# Mutational analysis of a minibinder against a HicB-like antitoxin

The target is a HicB-like antitoxin domain-containing protein from Gammaproteobacteria.

Target sequence: MRCSPVFYPAKFEQEGQAYNVSFRDIPEAITCGDNFEDALHMAKDALFTSVDFYREEDRTLPPPSECQEGEILIALDLALT

Starting binder sequence: QSYYSKKEYKKLIKELYEILKSKSSNARKQAEILLEYSENGSEERLEEIFRRMVLFARFYERHQ

A model of the two together, with the target as the first chain:
């Protein structure tokens, strides 16, 4: 069985029709989407592309926090990096 | 590779920061985070930060 992705909790804050997205564990992983489904795609992308910031600085990713009420778990598939 | 040099990206990011800072307190906070991460880094990092800044600039233009 392959390793499972790592999941990070993300906060989705609605602003009009759109959403702002942030990650408590990865402060640079911020983005936005025009609707909820767009914001989910953008969240996955922001999380994935933020891995490069850690690699560049020779740092390990912070461990994910426990998901809190109102947060959504976003998968990070490191096997694709 | 990147379309711009590191110097050009930093200039563009700073210009986008000034635009976002004038939109709302949320926009300013988001832009401050991205500006901080642009202080040092590769062209690839600066390109990604620029892309995120552009996303927020378009977001606030369309939805605020």
């Amino acid at each position: 069985m392959r390793c499972s992705p790592v999941f990070y909790p993300a906060k989705f804050e609605q602003e009009g029709q759109a959403y702002n997205v942030s990650f408590r564990d990865i402060p640079e992983a911020i983005t936005c989407g025009d609707n909820f489904e767009d914001a989910l795609h953008m969240a996955k992308d922001a999380l994935f592309t933020s891995v490069d910031f850690y690699r560049e600085e020779d740092r390990t990713l912070p461990p994910p926090s426990e998901c809190q009420e109102g947060e959504i778990l976003i998968a990070l598939d490191l096997a694709l990096t | 590779q990147s379309y711009y040099s590191k110097k050009e990206y930093k200039k563009l990011i700073k210009e986008l920061y000034e635009i976002l800072k004038s939109k709302s307190s949320n926009a300013r906070k988001q832009a401050e985070i991205l500006l901080e991460y642009s202080e040092n880094g590769s062209e690839e990092r600066l390109e990604e930060i620029f892309r995120r800044m552009v996303l927020f600039a378009r977001f606030y233009e369309r939805h605020q």

All structures and binding outcomes described here come from computation, not from experiment.

1. The first mutation is E48->T, in binder helix 3. The glutamate rests on target T49 and F53 and hydrogen-bonds to T49, but lies near the like-charged D45. Introduced into the starting design, E48->T produces a large loss in predicted binding. The mutant cannot be placed reliably on the target, so this binder may depend on the glutamate's contacts. The starting design remains the incumbent.

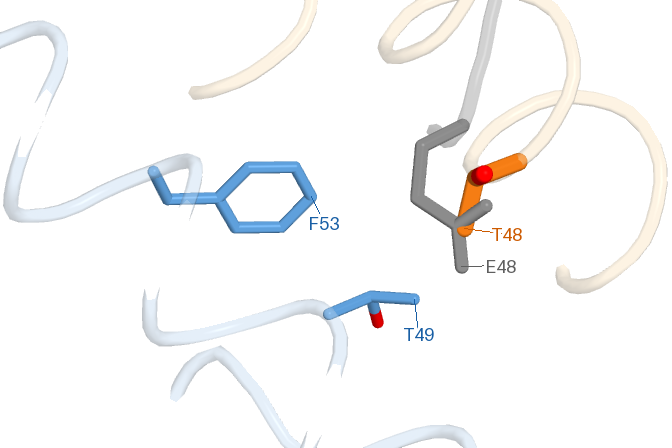
E48->T beside target T49 and F53, with the old side chain in gray, the new one in orange and target residues in blue. These views use one predicted model apiece and draw its polar contacts as dashes; the text counts only contacts that most of the models share.

2. F59->Y adds a hydroxyl to a helix 3 ring that lies against target E15, A18, Y19, N20 and C32. In this binder, the mutation is a major setback for modelled binding. No dependable complex emerges; possibly the site has little room for an added polar group.

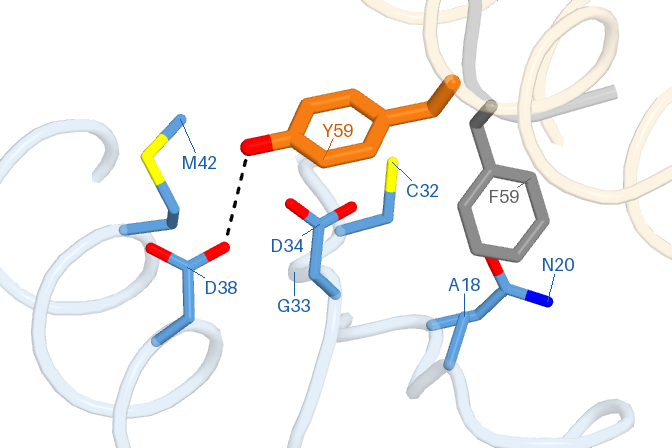
F59->Y among target residues including A18, N20 and C32.

3. Q64->Y replaces the binder's last residue, a loop glutamine that hydrogen-bonds to target E15. The Q64->Y form is predicted to grip the target less tightly than the incumbent. Tyrosine also hydrogen-bonds to E15, so the contacts do not explain the decline.

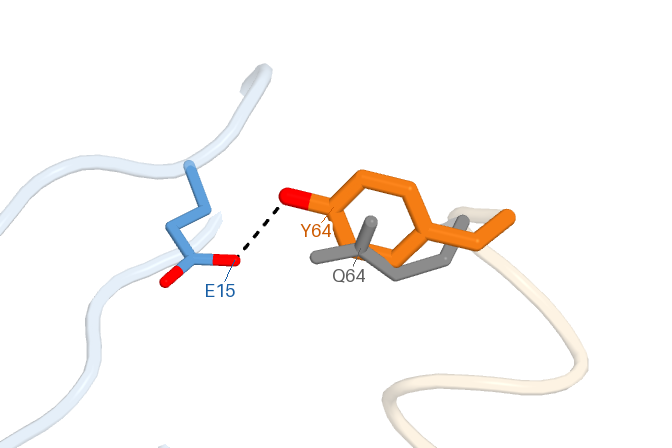
Q64->Y next to target E15.

4. E48->Q/R51->M removes two charges from helix 3. Binder E48 touches target T49 and F53 near D45, whereas R51 has no consistent partner on the target. If tested, this mutant is expected to come out far behind the incumbent. Its position on the target is uncertain, and the loss cannot be assigned to either mutation alone.

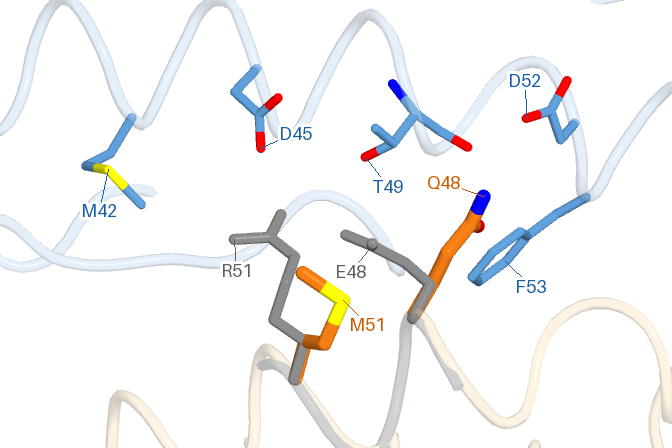
E48->Q/R51->M laid onto the earlier design's pose, with target M42, D45, T49, D52 and F53.

5. E44->K/H63->N alters two separate sites. E44, in binder helix 3, makes no lasting target contact, while H63, in the terminal loop, leans on target A18 and hydrogen-bonds to D34. Versus the incumbent, this mutant is predicted to be the stronger binder. K44 forms a salt bridge with target D52, N63 only grazes target E15 and A18, and binder Y37 loses its hydrogen bond to target E28. A positive charge plausibly suits this acidic surface, although neither mutation is tested alone. Both are carried forward in the new incumbent.

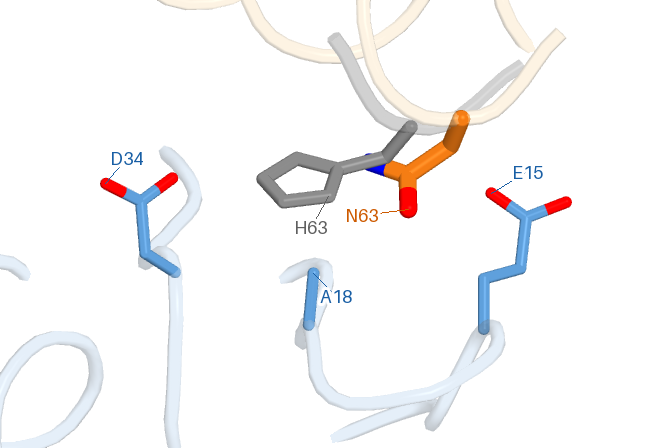
H63->N with target E15, A18 and D34.

6. R45->E reverses the charge of a helix 3 arginine that lies on target F53 and forms a salt bridge with E57. In the prediction, R45->E appears to impair binding severely. The glutamate still touches F53 but places a negative charge beside E57, probably turning attraction into repulsion.

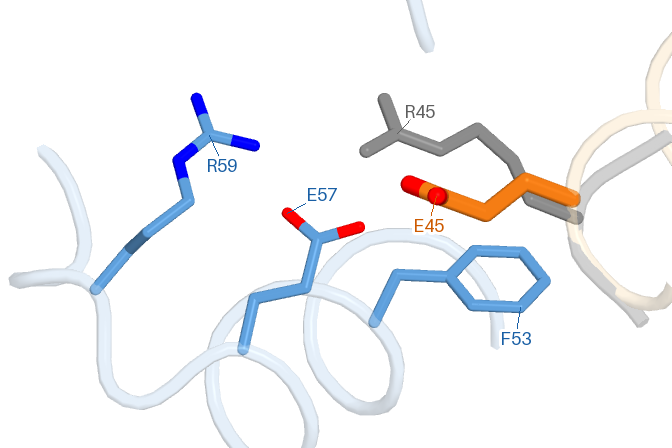
R45->E near target F53, E57 and R59.

7. R52->G removes a side chain from the middle of helix 3. This arginine rests against target A46 and hydrogen-bonds to T49, S50 and the backbone of E28 and A46. Introduced into the incumbent, R52->G produces a steep loss in computed binding. No reliable binding mode is found. Glycine cannot replace the arginine's hydrogen bonds, and its flexibility may also weaken the helix.

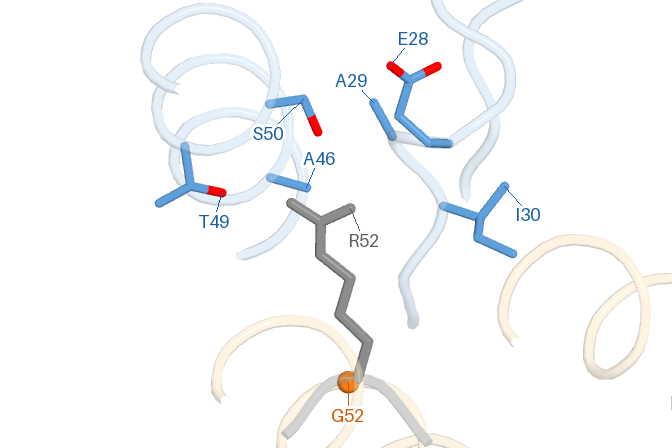
R52->G laid onto the earlier design's pose, with target E28, A46, T49 and S50.

8. R52->K keeps the positive charge at the same position, where arginine links target E28, A46, T49 and S50. In this binder, the mutation is a serious setback for predicted binding. The complex is again poorly defined. Charge alone seems insufficient: the flat guanidinium group of arginine donates hydrogen bonds across a span that the single amine of lysine cannot cover.

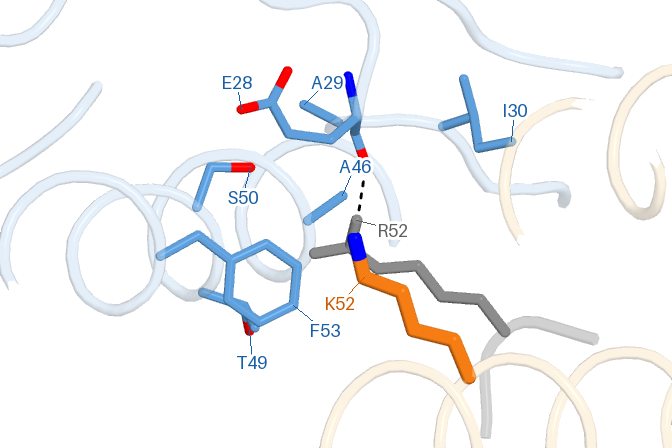
R52->K among target residues including E28, A46, T49 and S50.

9. F59->Y is now made in the binder carrying K44 and N63, where the phenylalanine still contacts target E15, A18, Y19, N20 and C32. The F59->Y form is modelled as gripping the target far less tightly. Tyrosine retains only the A18 contact, and binder L55 loses its hold on target M42. The hydroxyl may displace the ring and disturb the neighboring packing.

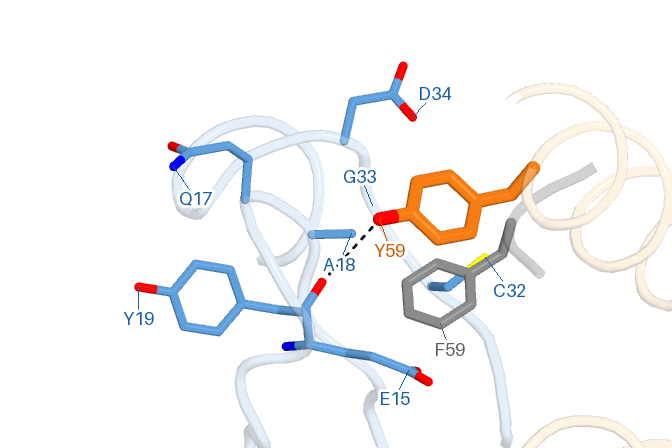
F59->Y among target residues including E15, A18, Y19 and C32.

10. E48->S shortens the glutamate that touches target F53, hydrogen-bonds to T49 and sits near D45. If tested, E48->S is expected to come out behind the incumbent. Serine touches only F53. Binder R45 gains a hydrogen bond to the backbone of target F53, but binder R51 loses a salt bridge that it makes with target D45 in the incumbent, and binder R52 loses its bonds to target T49 and the A46 backbone. These indirect losses may outweigh any relief of charge repulsion.

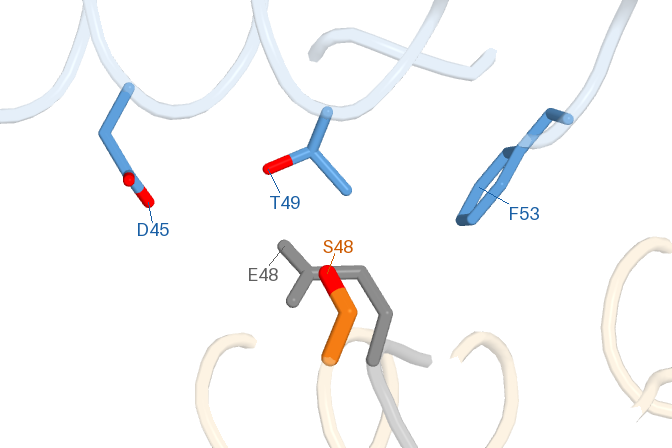
E48->S with target D45, T49 and F53.

11. L55->F puts an aromatic ring in place of the helix 3 leucine that meets target M42. Versus the incumbent, the mutant is predicted to be much the weaker binder. It has no trustworthy placement on the target, perhaps because the larger, more rigid side chain does not fit beside the methionine.

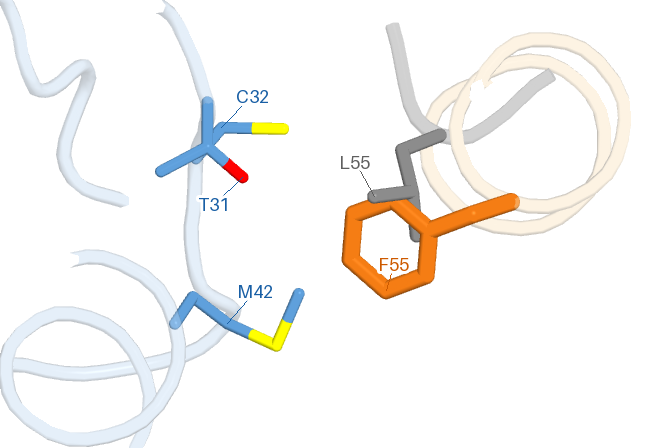
L55->F beside target T31, C32 and M42.

12. Y60->T replaces a helix 3 tyrosine that only brushes target E15 and N20. By computation, Y60->T appears to impair binding greatly. The mutant settles into no clear orientation, which such marginal contacts do not explain. The tyrosine might support the binder's own fold, or the β-branched threonine might be unfavorable at this point in the helix.

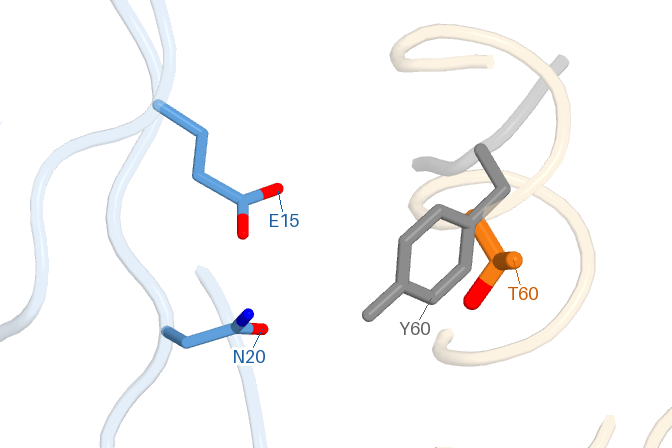
Y60->T near target E15 and N20.

13. R62->K exchanges one basic residue for another at the end of helix 3, where arginine forms a salt bridge with target D34. Introduced into the incumbent, R62->K produces a gain in predicted binding. Lysine makes the same salt bridge, so the contacts leave the gain unexplained, though they suggest that a simple positive charge suffices here. K62 is carried forward with K44 and N63.

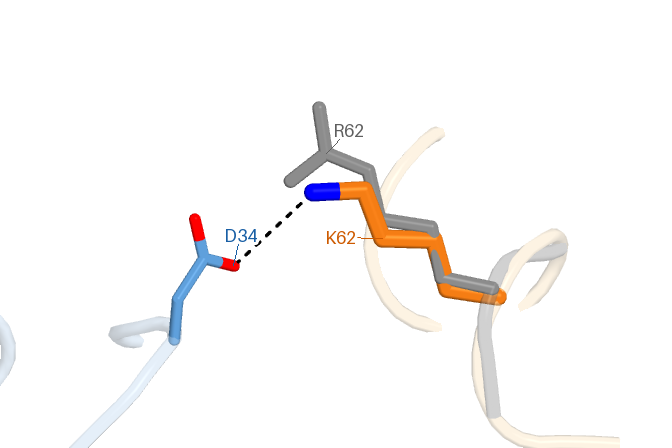
R62->K next to target D34.

14. S42->K/E48->N changes a loop serine that hydrogen-bonds to target E56 through both backbone and side chain, together with the glutamate that contacts target T49 and F53. In this binder, the pair is a major setback for computed binding. K42 finds no stable partner. N48 still touches T49 and F53 but lacks the hydrogen bond to T49, and binder L55 parts from target M42. The lost hydrogen bonds are a likely cause, but the effects of the two mutations cannot be separated.

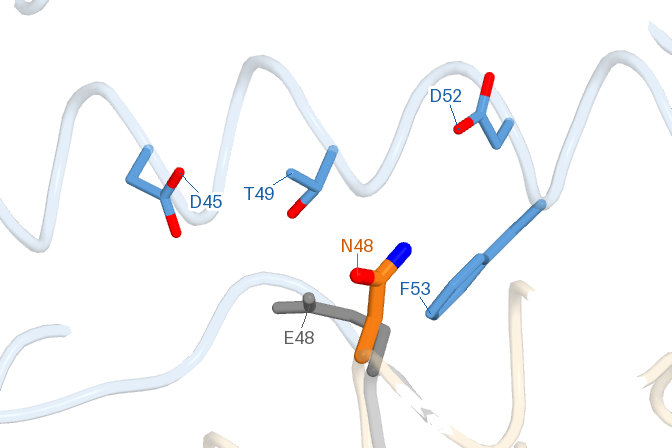
E48->N with target D45, T49, D52 and F53.

15. F56->D substitutes a small acid for the helix 3 ring that covers target I30, T31 and C32. The F56->D form is predicted to hold the target far more weakly. No convincing complex is obtained. Aspartate probably fails to cover this largely nonpolar patch, and burying its charge would be costly.

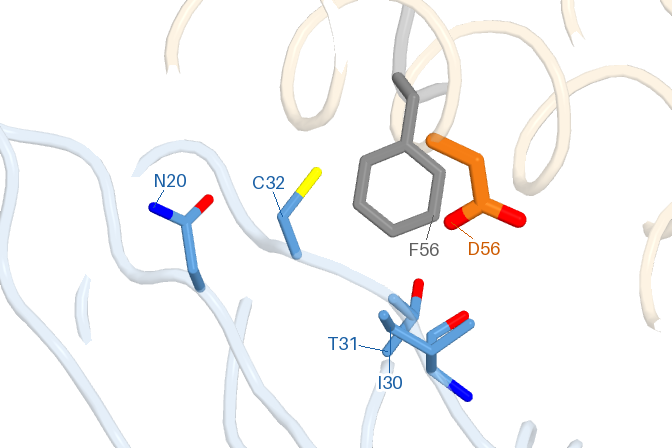
F56->D with target N20, I30, T31 and C32.

16. R45->M puts a long, uncharged side chain in place of an arginine that, in the incumbent, lies against target F53 and E56 and forms salt bridges with E56 and E57. If tested, R45->M is expected to fall far behind the incumbent. Methionine preserves the F53 contact, but the salt bridges disappear, as does a hydrogen bond from binder S42 to target E56. Nonpolar contact alone seems inadequate here.

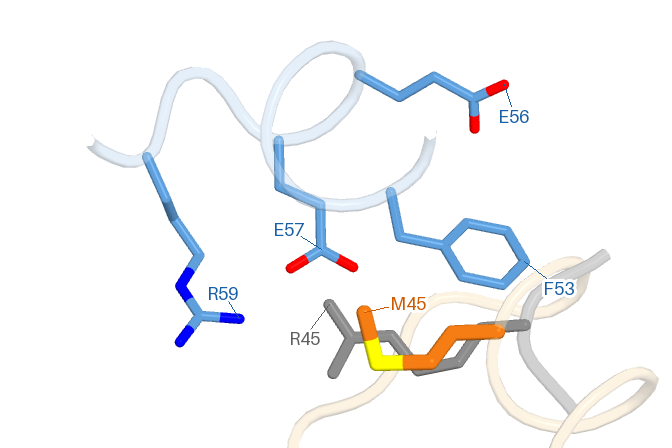
R45->M near target F53, E56, E57 and R59.

17. R45->H places an imidazole ring at the same site, where arginine engages target F53, E56 and E57. Versus the incumbent, this mutant is modelled as by far the weaker binder. Histidine touches F53 and E56 but forms no salt bridge. Binder K44 gains one with target E56, while binder S42 loses a hydrogen bond to that residue. Together, the position 45 mutants suggest a need for both reach and positive charge.

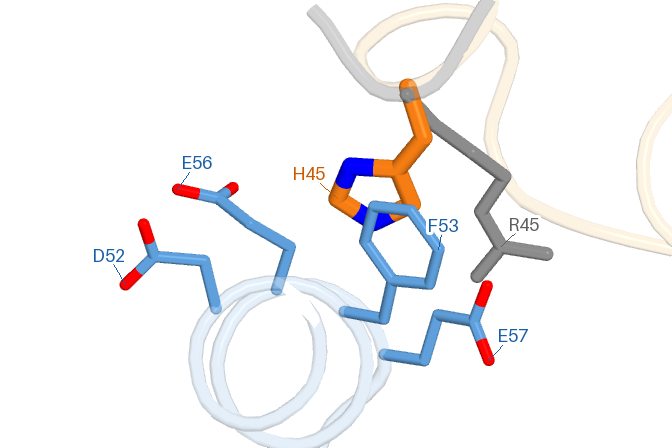
R45->H near target D52, F53, E56 and E57.

18. E48->T is made again, now alongside K44, K62 and N63. The glutamate still contacts target T49 and F53, hydrogen-bonding to T49 and lying close to D45. In this prediction, E48->T appears to improve binding. Threonine rests on F53, the like-charge pairing with D45 is gone, and binder K44 now also packs against target D52. Binder R52 keeps the hydrogen bonds that it loses in the serine mutant. The same mutation fares badly in mutant 1, so the intervening mutations may anchor the binder well enough for removal of the charge to pay off. T48 joins the incumbent.

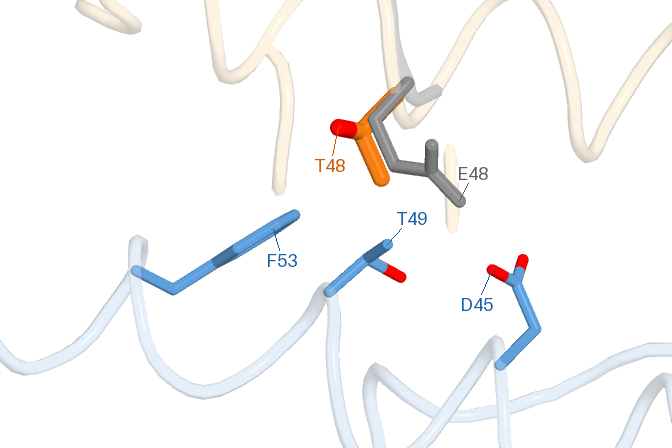
E48->T with target D45, T49 and F53.

19. F59->Y is introduced into this updated binder, whose phenylalanine again sits against target E15, A18, Y19, N20 and C32. The mutation produces a large loss in predicted binding relative to the incumbent. Tyrosine hydrogen-bonds to E15 and N20 and keeps most of the packing, though not that with Y19. These contacts do not readily account for so large a loss. Since tyrosine fares poorly in every background tried, accommodating its hydroxyl probably costs more than any new hydrogen bonds return.

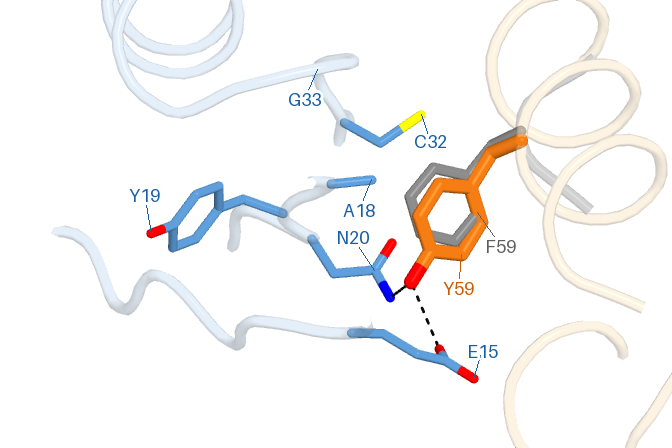
F59->Y among target E15, A18, Y19, N20, C32 and G33.

The best design overall is mutant 18, which carries E44->K/E48->T/R62->K/H63->N. Its complex is modelled with confidence, and it is predicted to bind far better than the starting design.

Final binder sequence: QSYYSKKEYKKLIKELYEILKSKSSNARKQAEILLEYSENGSEKRLETIFRRMVLFARFYEKNQ

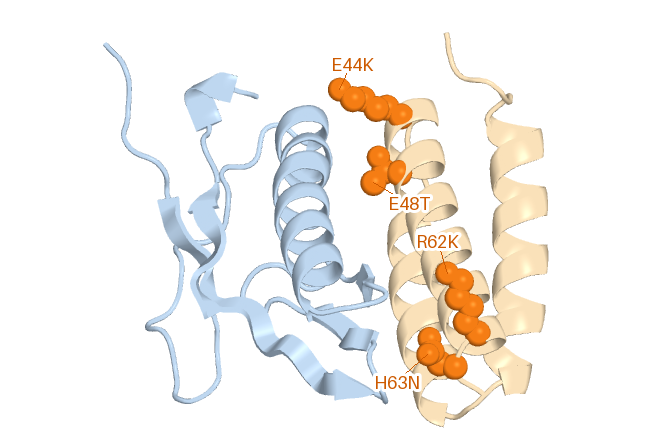
The whole final complex, with the target in pale blue, the binder in pale orange and the side chains that differ from the start as orange spheres.

Against this target, the predictions favor a helix with a closely fitted center and positive charges toward both ends. In the center, they favor arginine at binder position 52, hydrogen-bonding to target T49, S50 and the backbone of E28 and A46. Beside it, binder L55 meets target M42, binder F56 covers target I30 to C32, and binder F59 lies on the target strands around A18 and C32. From helix 2, binder Q30, I33 and L34 add contacts with target I30, although no mutant tests them.

Toward the ends, the predictions favor basic side chains facing the target's acids: binder R45 with target E56 and E57, binder K62 with target D34, and probably binder K44 with target D52. Binder T48 and I49 lie on target F53, but threonine is favored at position 48 only in the background containing K44, K62 and N63.

The predictions disfavor replacing R45 or R52, even with lysine in the case of R52. They also weigh against serine at binder position 48, phenylalanine at 55, aspartate at 56, tyrosine at 59 or 64, and threonine at 60, however little that last position appears to touch the target.